Researcher: What surface does this nanobody cover on its target, an acylphosphatase from a Gammaproteobacteria bacterium?

Target sequence: MFHWRYIYSLGNNTYTLSLFIKKHIKVFGKVQGVGYRFWLQTFAIKYGVSGWVKNTTTGEVEALLVGEEEVITNLIEQCYMGPSESNVKYILVDNFKGNCEIKSFEILSTD

Starting nanobody: QVQLQESGGGLVQAGGSLRLSCAVSGSIFSISSMGWYRQAPGKQREFVASIRSSGSTRYRDSVKGRFTISRDNAKNTVYLQMNSLKPEDTAVYYCNAFVYQSSEPLLLRPYWGQGTQVTVSS

The predicted pose of the binder on its target:
Amino acid sequence: MFHWRYIYSLGNNTYTLSLFIKKHIKVFGKVQGVGYRFWLQTFAIKYGVSGWVKNTTTGEVEALLVGEEEVITNLIEQCYMGPSESNVKYILVDNFKGNCEIKSFEILSTD
Amino acid sequence: QVQLQESGGGLVQAGGSLRLSCAVSGSIFSISSMGWYRQAPGKQREFVASIRSSGSTRYRDSVKGRFTISRDNAKNTVYLQMNSLKPEDTAVYYCNAFVYQSSEPLLLRPYWGQGTQVTVSS
């Protein structure tokens, strides 16, 4: 535990890079107007995931998820369950290459 | 195409044990995780346990310490050992696999088994 925490706090090798990832996702289906963004924000905060979520004008939910790799992967899989009123068809997943300075998880305005 | 077949369900008295198995067949792509969900009558399907290709496991809080998920890569099989069963564990249990397809962009897609009934009598 001490060694693990020391390595993370220094943030200076591939070790640190393999622990934190950034994923851009787009969620298709009955996902707008069903509380999806609030649902995702709630779970992201609970799991220590930073980033953002928003609706798109074409009917999707779009999100940036930043955090520990296994946490992010588990959260993306949970997105298929979603809130009870949702019906997720499929999810596109990409690596995000830009910078994200957000320390919280925010709901953004529609595109 | 991925197909999942569950087995090992049945009727058991409270405090008893069951072991569920799920055999995976078909054209297997990159598997992200395999796991178990359950659905009781009149309720929504809920997460029970999952195991990642890395071997890392995750459990619903209400089953921690009682259920154990494992996999046998040689047999393409995942197992759910269920101990100290309670009437509230009664449900249809579904095996699940999350798969990333190789096309760009990557599509995450779940595959589901047909379900196996677990009934825990008081």
């Amino acid at each position: 535990m001490f060694h693990w925490r020391y390595i993370y706090s220094l943030g200076n090798n591939t070790y640190t890079l393999s622990l934190f990832i950034k994923k851009h996702i787009k969620v298709f289906g009955k996902v707008q107007g069903v509380g999806y963004r609030f649902w995702l924000q709630t779970f992201a905060i609970k799991y220590g995931v930073s980033g953002w979520v928003k609706n798109t004008t074409t009917g999707e939910v779009e999100a940036l998820l930043v955090g520990e790799e296994e946490v992010i992967t588990n959260l993306i899989e949970q997105c298929y369950m979603g809130p009870s009123e949702s019906n997720v068809k499929y999810i596109l997943v990409d690596n995000f290459k830009g910078n994200c300075e957000i320390k919280s998880f925010e709901i953004l305005s529609t595109d | 195409q991925v197909q999942l077949q569950e087995s090992g369900g049945g009727l058991v008295q409270a405090g008893g044990s069951l072991r569920l198995s799920c055999a995976v067949s078909g054209s297997i792509f990159s598997i992200s995780s395999m796991g178990w969900y359950r659905q009781a009558p009149g309720k929504q399907r809920e997460f029970v346990a999952s195991i990642r290709s890395s071997g890392s496991t995750r459990y619903r809080d209400s089953v921690k310490g009682r259920f154990t998920i494992s996999r046998d890569n040689a047999k393409n099989t995942v197992y759910l050992q269920m101990n100290s069963l309670k009437p509230e564990d009664t449900a249809v249990y579904y095996c699940n696999a999350f798969v990333y397809q190789s096309s760009e962009p990557l599509l995450l897609r779940p595959y589901w088994g047909q379900g196996t009934q677990v009934t825990v009598s008081s």

Modeller: It covers a helical face, including the target's Glu70, Asn74, Glu77 and Tyr80, and the neighbouring strand from Lys89 to Asp94. CDR1 and CDR2 make polar contacts with the helix, while CDR3 reaches both helix and strand. Numbering is sequential along each chain, with no antibody scheme. All structures and binding effects here are predictions, not measurements, and may be mistaken.

Researcher: In CDR3, Leu106 makes a backbone hydrogen bond with target Val93, and Pro110 rests on target Tyr80. What does L106I+P110N do?

Modeller: It ranks far worse than the starting design, with no reliable placement on the target. Isoleucine branches close to the backbone and asparagine is polar where proline was nonpolar, but either could be responsible.

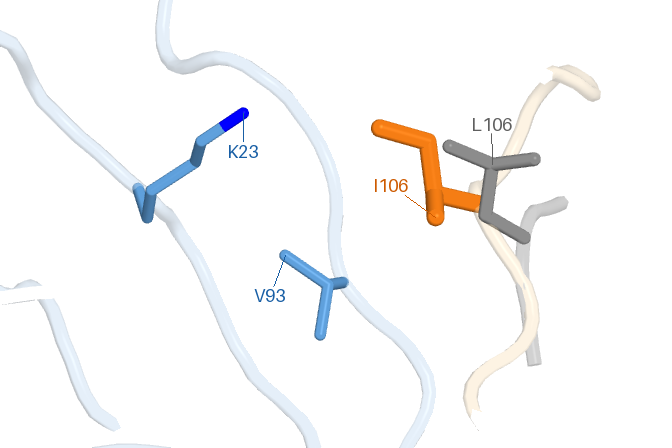
L106I beside target Lys23 and Val93, with the old side chain gray, the new one orange and target residues blue. Each close-up shows one of several predicted models, with close polar atoms joined by dashes; a bond that most other predictions lack is treated as absent in the text.

Researcher: And L106F alone, at that same link to target Val93?

Modeller: Predicted binding is essentially unchanged, so leucine stays. Phe106 keeps the backbone bond and also leans on Val93, suggesting room for a ring but little reward for it.

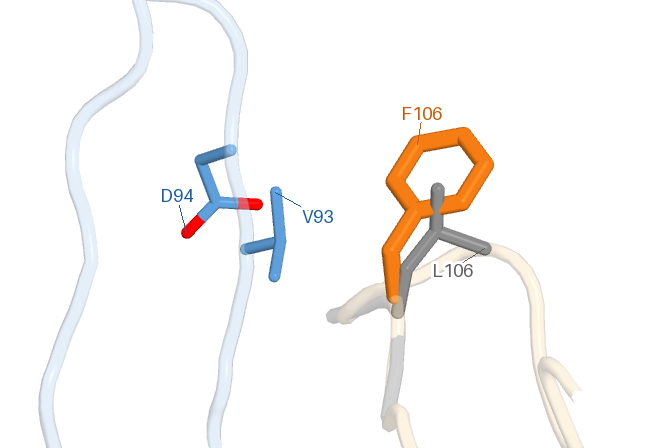
L106F with target Val93 and Asp94.

Researcher: L106E+R109G changes that position along with CDR3's Arg109, which only grazes target Tyr80. How does it fare?

Modeller: Far worse, and the complex becomes uncertain. An acid near the target's Asp94 could be repelled, and glycine could loosen the loop, though the two effects cannot be separated.

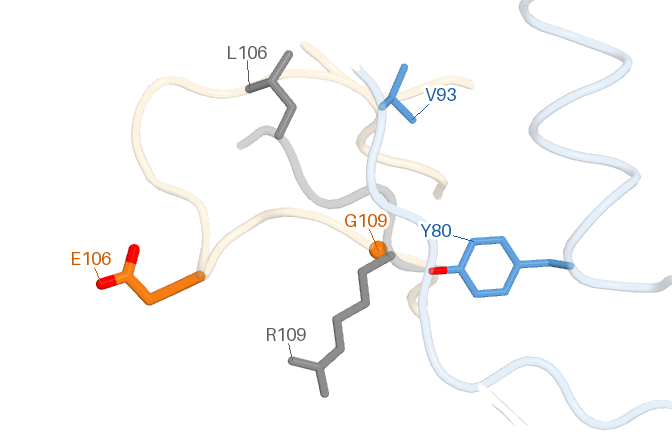
L106E+R109G laid onto the earlier design's pose, with target Tyr80 and Val93.

Researcher: Also in CDR3, Phe98 lies against target Glu77 and Tyr80, and Leu107 against target Tyr90 and Leu92. What about F98W+L107G?

Modeller: Predicted binding is greatly reduced, and no dependable pose emerges. The larger ring may crowd the helix, or removing the leucine side chain may cost the grip on the strand.

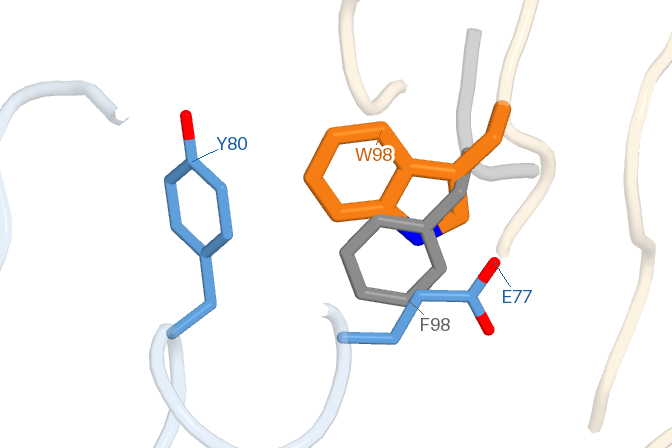
F98W laid onto the earlier design's pose, with target Glu77 and Tyr80.

Researcher: What if Phe98 meets those two helix residues as a leucine, F98L?

Modeller: That ranks worse. Leu98 still touches both, but the binder's Ser32 and Leu108 lose their contacts with Glu77. New contacts elsewhere, including a salt bridge from binder Arg52 to target Glu70, do not compensate. Phenylalanine's size and flat shape probably fit this spot better.

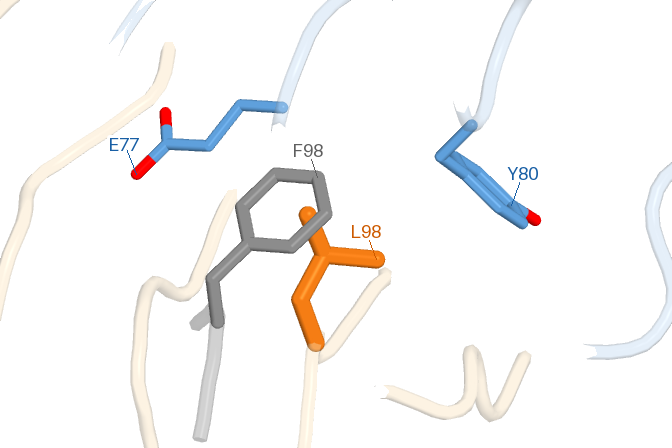
F98L with target Glu77 and Tyr80.

Researcher: How about L107I, where the leucine sits on target Tyr90 and Leu92?

Modeller: It ranks better and becomes the best design so far. Ile107 has the same partners, so the contacts alone do not explain the gain. Isoleucine favors an extended backbone, which may suit a segment running alongside a target strand.

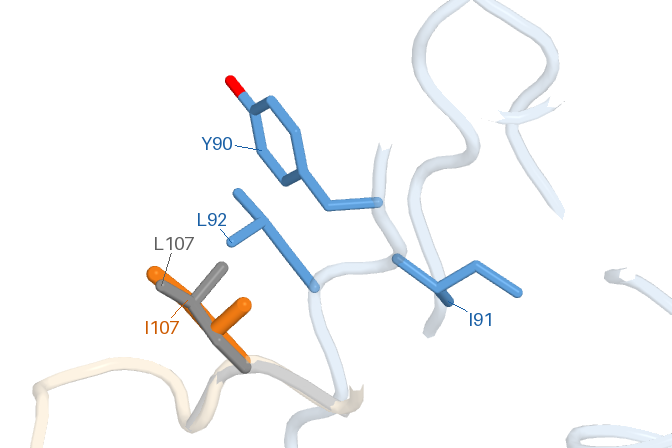
L107I with target Tyr90, Ile91 and Leu92.

Researcher: On that background, F98W+R109D replaces the ring on target Glu77 and Tyr80, and the arginine that brushes target Tyr80, Lys89 and Tyr90. What happens?

Modeller: The variant ranks far worse and has no convincing pose. Both tryptophan variants fare badly, consistent with limited room at 98, but each has a second replacement, here a charge reversal.

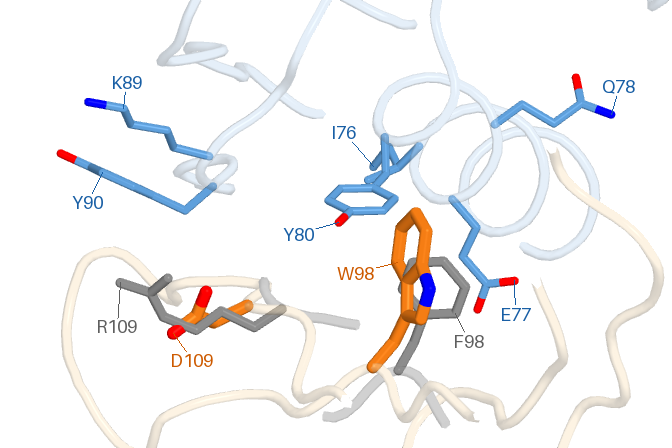
F98W+R109D with target residues including Glu77, Tyr80, Lys89 and Tyr90.

Researcher: What does P110L do to the proline's contact with target Tyr80?

Modeller: Predicted binding is improved, and this is now the best design so far. Leu110 keeps the packing and adds a backbone hydrogen bond to Tyr80, while binder Arg109 settles against target Tyr90. Leucine has the backbone NH that proline lacks, which may help.

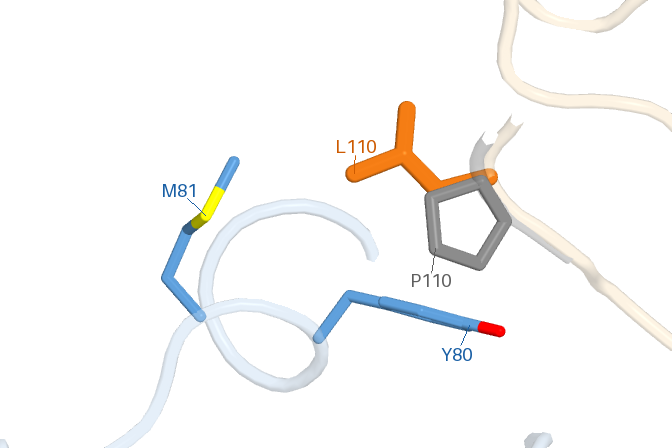
P110L with target Tyr80 and Met81.

Researcher: Ser54 in CDR2 has no lasting contact, and Tyr100 in CDR3 touches target Val93. How does S54W+Y100L compare?

Modeller: It ranks worse. Trp54 reaches the target's Arg5, Glu70 and Thr73 and hydrogen-bonds to Glu70, but Leu100 loses hold of Val93. That loss may outweigh the additions, or the tryptophan may itself be awkward.

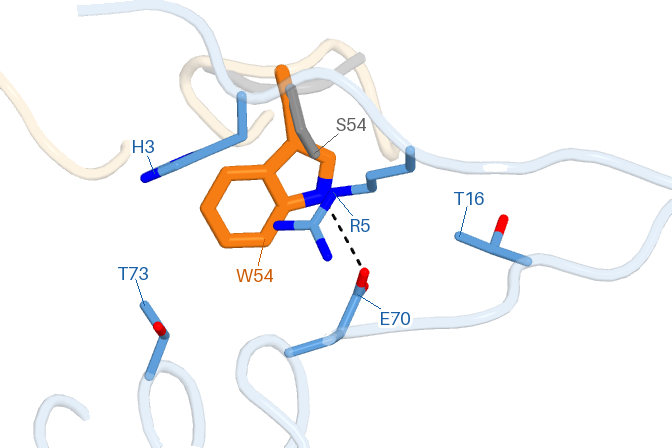
S54W with target residues including Arg5, Glu70 and Thr73.

Researcher: And S54T+R109K, changing that free serine and the arginine on target Tyr90?

Modeller: The ranking hardly moves, and neither replacement is kept. Thr54 still has no steady partner, while Lys109 lies on Tyr90, presumably because its long, positive side chain resembles arginine's.

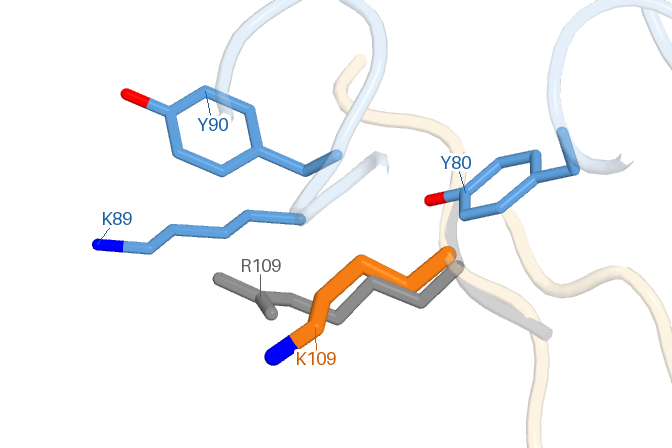
R109K with target Tyr80, Lys89 and Tyr90.

Researcher: Arg58 in CDR2 just skims target Asn74, and Leu108 in CDR3 pairs its backbone with target Ile91. What comes of R58Q+L108G?

Modeller: A large reduction in predicted binding, with no trustworthy arrangement of the chains. Glycine may leave the paired backbone too flexible, though the charge lost at 58 could also matter.

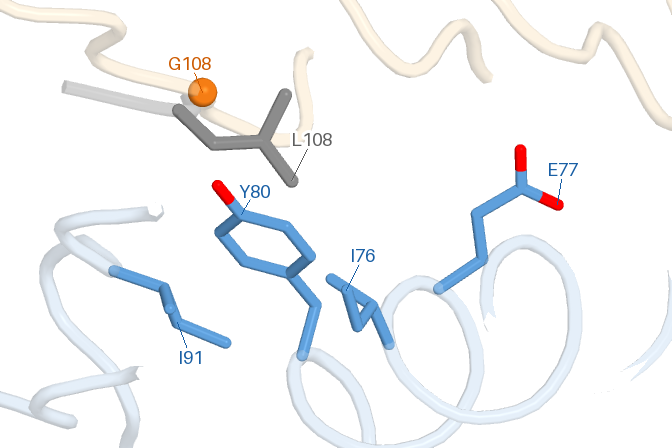
L108G with target Ile76, Glu77, Tyr80 and Ile91.

Researcher: In the binder, Ser56 hydrogen-bonds to target Glu70, Gln101 has no steady contact, and Leu106 bonds and packs with target Val93. What about S56R+Q101E+L106P?

Modeller: This ranks better, and all three enter the best design so far. Arg56 lies against Glu70, while Glu101 stays free. Pro106 keeps the backbone bond and touches both Val93 and Asp94. The backbone bond to target Tyr80 shifts from binder Leu110 to Arg109. Charge attraction at 56 and a stiffer loop at 106 are plausible reasons, but neither is isolated.

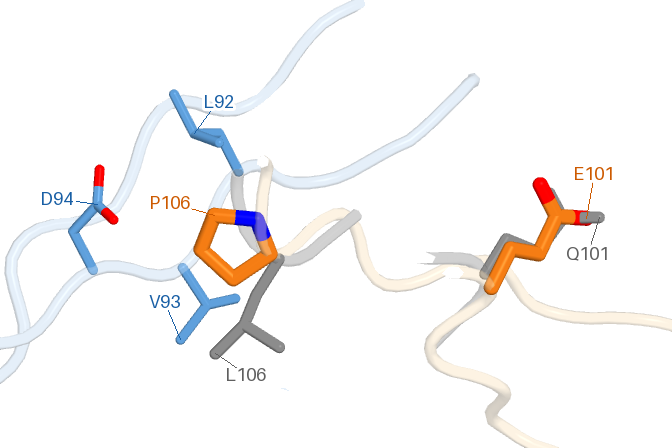
L106P and Q101E with target Leu92, Val93 and Asp94.

Researcher: Neither Ser102 nor Ser103 in CDR3 holds on to the target. How does S102P+S103G rank?

Modeller: Better, so the pair is carried forward. Neither new residue makes steady contact, yet binder Ser33 gains a backbone hydrogen bond to target Glu77, and binder Pro105 meets target Val93. Proline followed by glycine often favors a turn, which may position the rest of the loop.

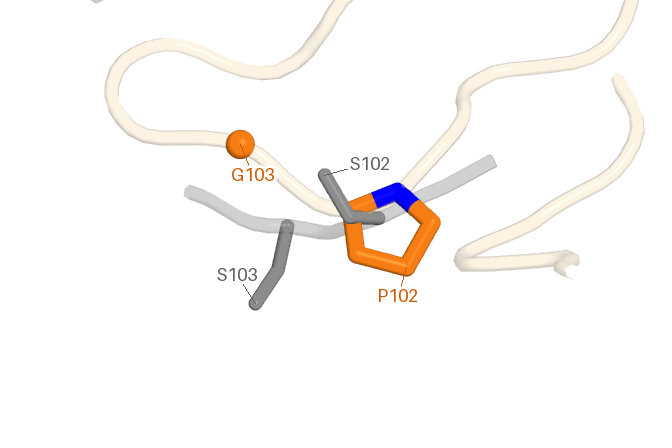
S102P+S103G, with no target residue near enough to be drawn.

Researcher: F98Q+I107L+L108I changes the ring on target Glu77 and Tyr80, the isoleucine on target Tyr90 and Leu92, and the leucine linked to target Tyr80 and Ile91. What is the result?

Modeller: Predicted binding drops sharply, leaving the pose unresolved. The variant reverses the favorable replacement at 107, puts a polar group at 98 and reshapes 108, so the loss may be shared.

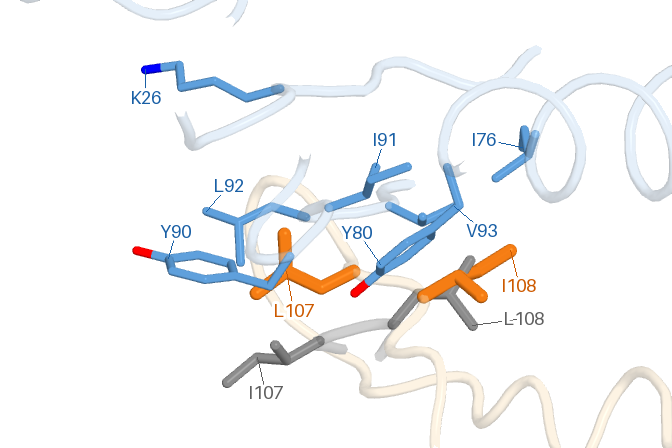
L108I and I107L laid onto the earlier design's pose, with target residues including Tyr80, Tyr90, Ile91 and Leu92.

Researcher: What about R109K by itself, where the arginine rests on target Tyr90?

Modeller: It ranks about level, and arginine stays. Lysine again keeps the Tyr90 contact, so arginine's particular head group seems unnecessary.

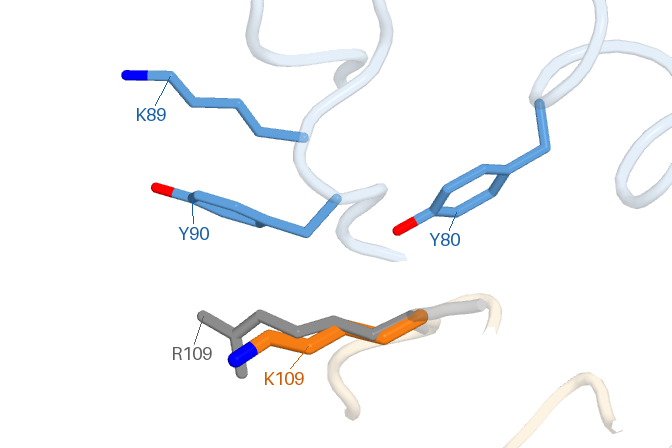
R109K beside target Tyr80, Lys89 and Tyr90.

Researcher: The binder's Pro105 spans target Leu92, Val93 and Asp94, while Leu108 packs on target Tyr80 and bonds to it and Ile91. How does P105L+L108I do?

Modeller: It ranks far worse. Leu105 touches only Leu92. Ile108 keeps both hydrogen bonds but packs against Ile91 instead of Tyr80. Binder Tyr100 loses target Val93, and binder Ser33 loses its backbone bond to target Glu77, despite some gains elsewhere. Either replacement could be shifting the loop's fit.

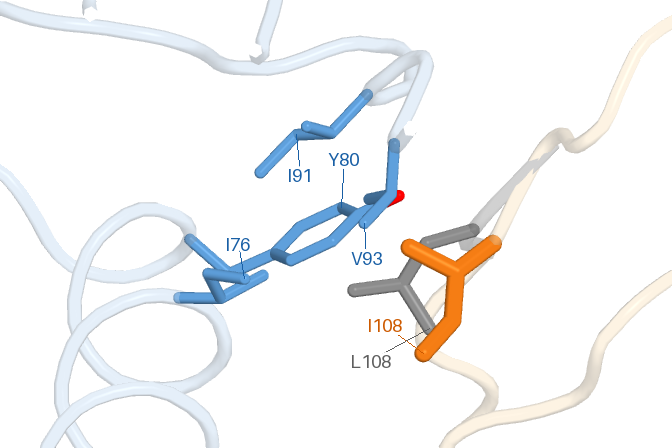
L108I with target Ile76, Tyr80, Ile91 and Val93.

Researcher: And R109G alone, at the contact with target Tyr90?

Modeller: Predicted binding is reduced. Gly109 leaves Tyr90 and only grazes target Tyr80, while binder Pro105 slips off target Val93. Since lysine is tolerated, a long, positive side chain probably helps here, or glycine makes the loop too loose.

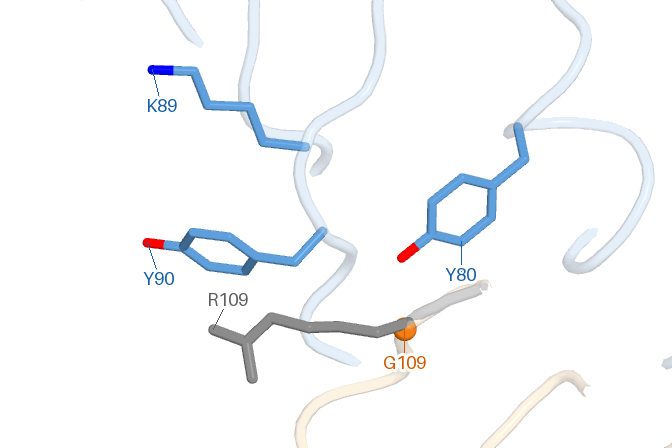
R109G with target Tyr80, Lys89 and Tyr90.

Researcher: Ser33 in CDR1 hydrogen-bonds to target Glu77, Leu108 holds target Tyr80 and Ile91, and Arg109 lies on target Tyr90. What does S33H+L108V+R109V give?

Modeller: A far worse ranking and no well-defined complex. Histidine may be too large beside Glu77, and the valines may be too short to reach the tyrosines. Every variant altering Leu108 fares badly, although none changes it alone.

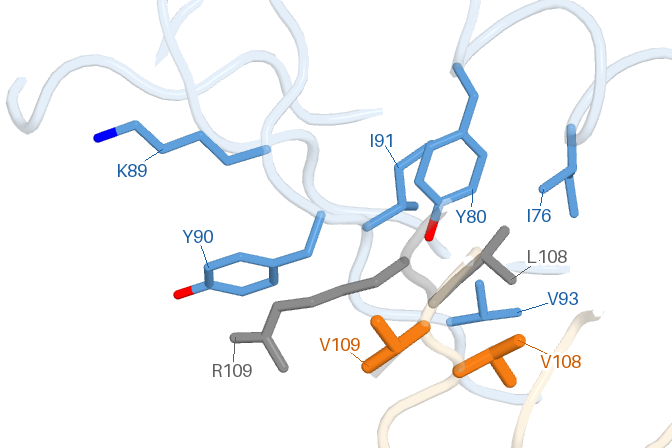
L108V and R109V laid onto the earlier design's pose, with target residues including Tyr80, Tyr90 and Ile91.

Researcher: Leu110 packs on target Tyr80 and bonds to it through the backbone. What happens on restoring proline with L110P?

Modeller: Predicted binding is about the same, and leucine is retained. Pro110 keeps the packing without the bond. Other contacts come and go, with binder Tyr37 reaching target Met81, for example. Leucine's earlier advantage apparently depends on the surrounding design, so that bond does not look essential.

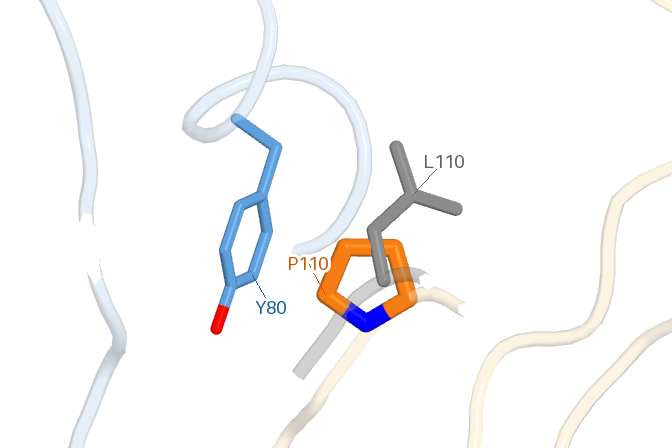
L110P with target Tyr80.

Researcher: Which design is best overall, and what does this target want from a binder?

Modeller: The best carries S56R+Q101E+S102P+S103G+L106P+L107I+P110L. It ranks far better than the start, and its interface is predicted with confidence.

Final nanobody: QVQLQESGGGLVQAGGSLRLSCAVSGSIFSISSMGWYRQAPGKQREFVASIRSSGRTRYRDSVKGRFTISRDNAKNTVYLQMNSLKPEDTAVYYCNAFVYEPGEPPILRLYWGQGTQVTVSS

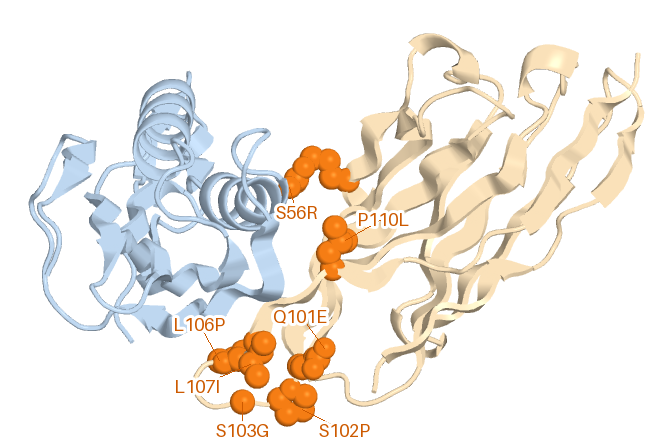
The whole final complex, with the target pale blue, the binder pale orange and side chains that differ from the start as orange spheres.

The predictions favor a CDR3 that pairs with the target strand, through backbone bonds from binder Pro106 to Val93 and binder Leu108 to Ile91. Around these, they favor Ile107 on the target's Tyr90 and Leu92, Pro105 and Tyr100 near its Val93, and a proline-glycine pair at 102 and 103. Target Tyr80 is best met by nonpolar side chains: Phe98, Leu108, and leucine or proline at 110. Arginine or lysine at 109 suits target Tyr90.

On the helix, the preferred design offers small hydrogen-bonding Ser32 and Ser33 to target Glu77, and positive Arg52 and Arg56 for salt bridges to target Glu70, although none of these is varied alone.

The predictions argue most directly against shrinking Phe98 to leucine or Arg109 to glycine. From combined replacements, they also caution against tryptophan or glutamine at 98, glycine at 107, and any change to Leu108. Extra contacts alone do not ensure better predicted binding.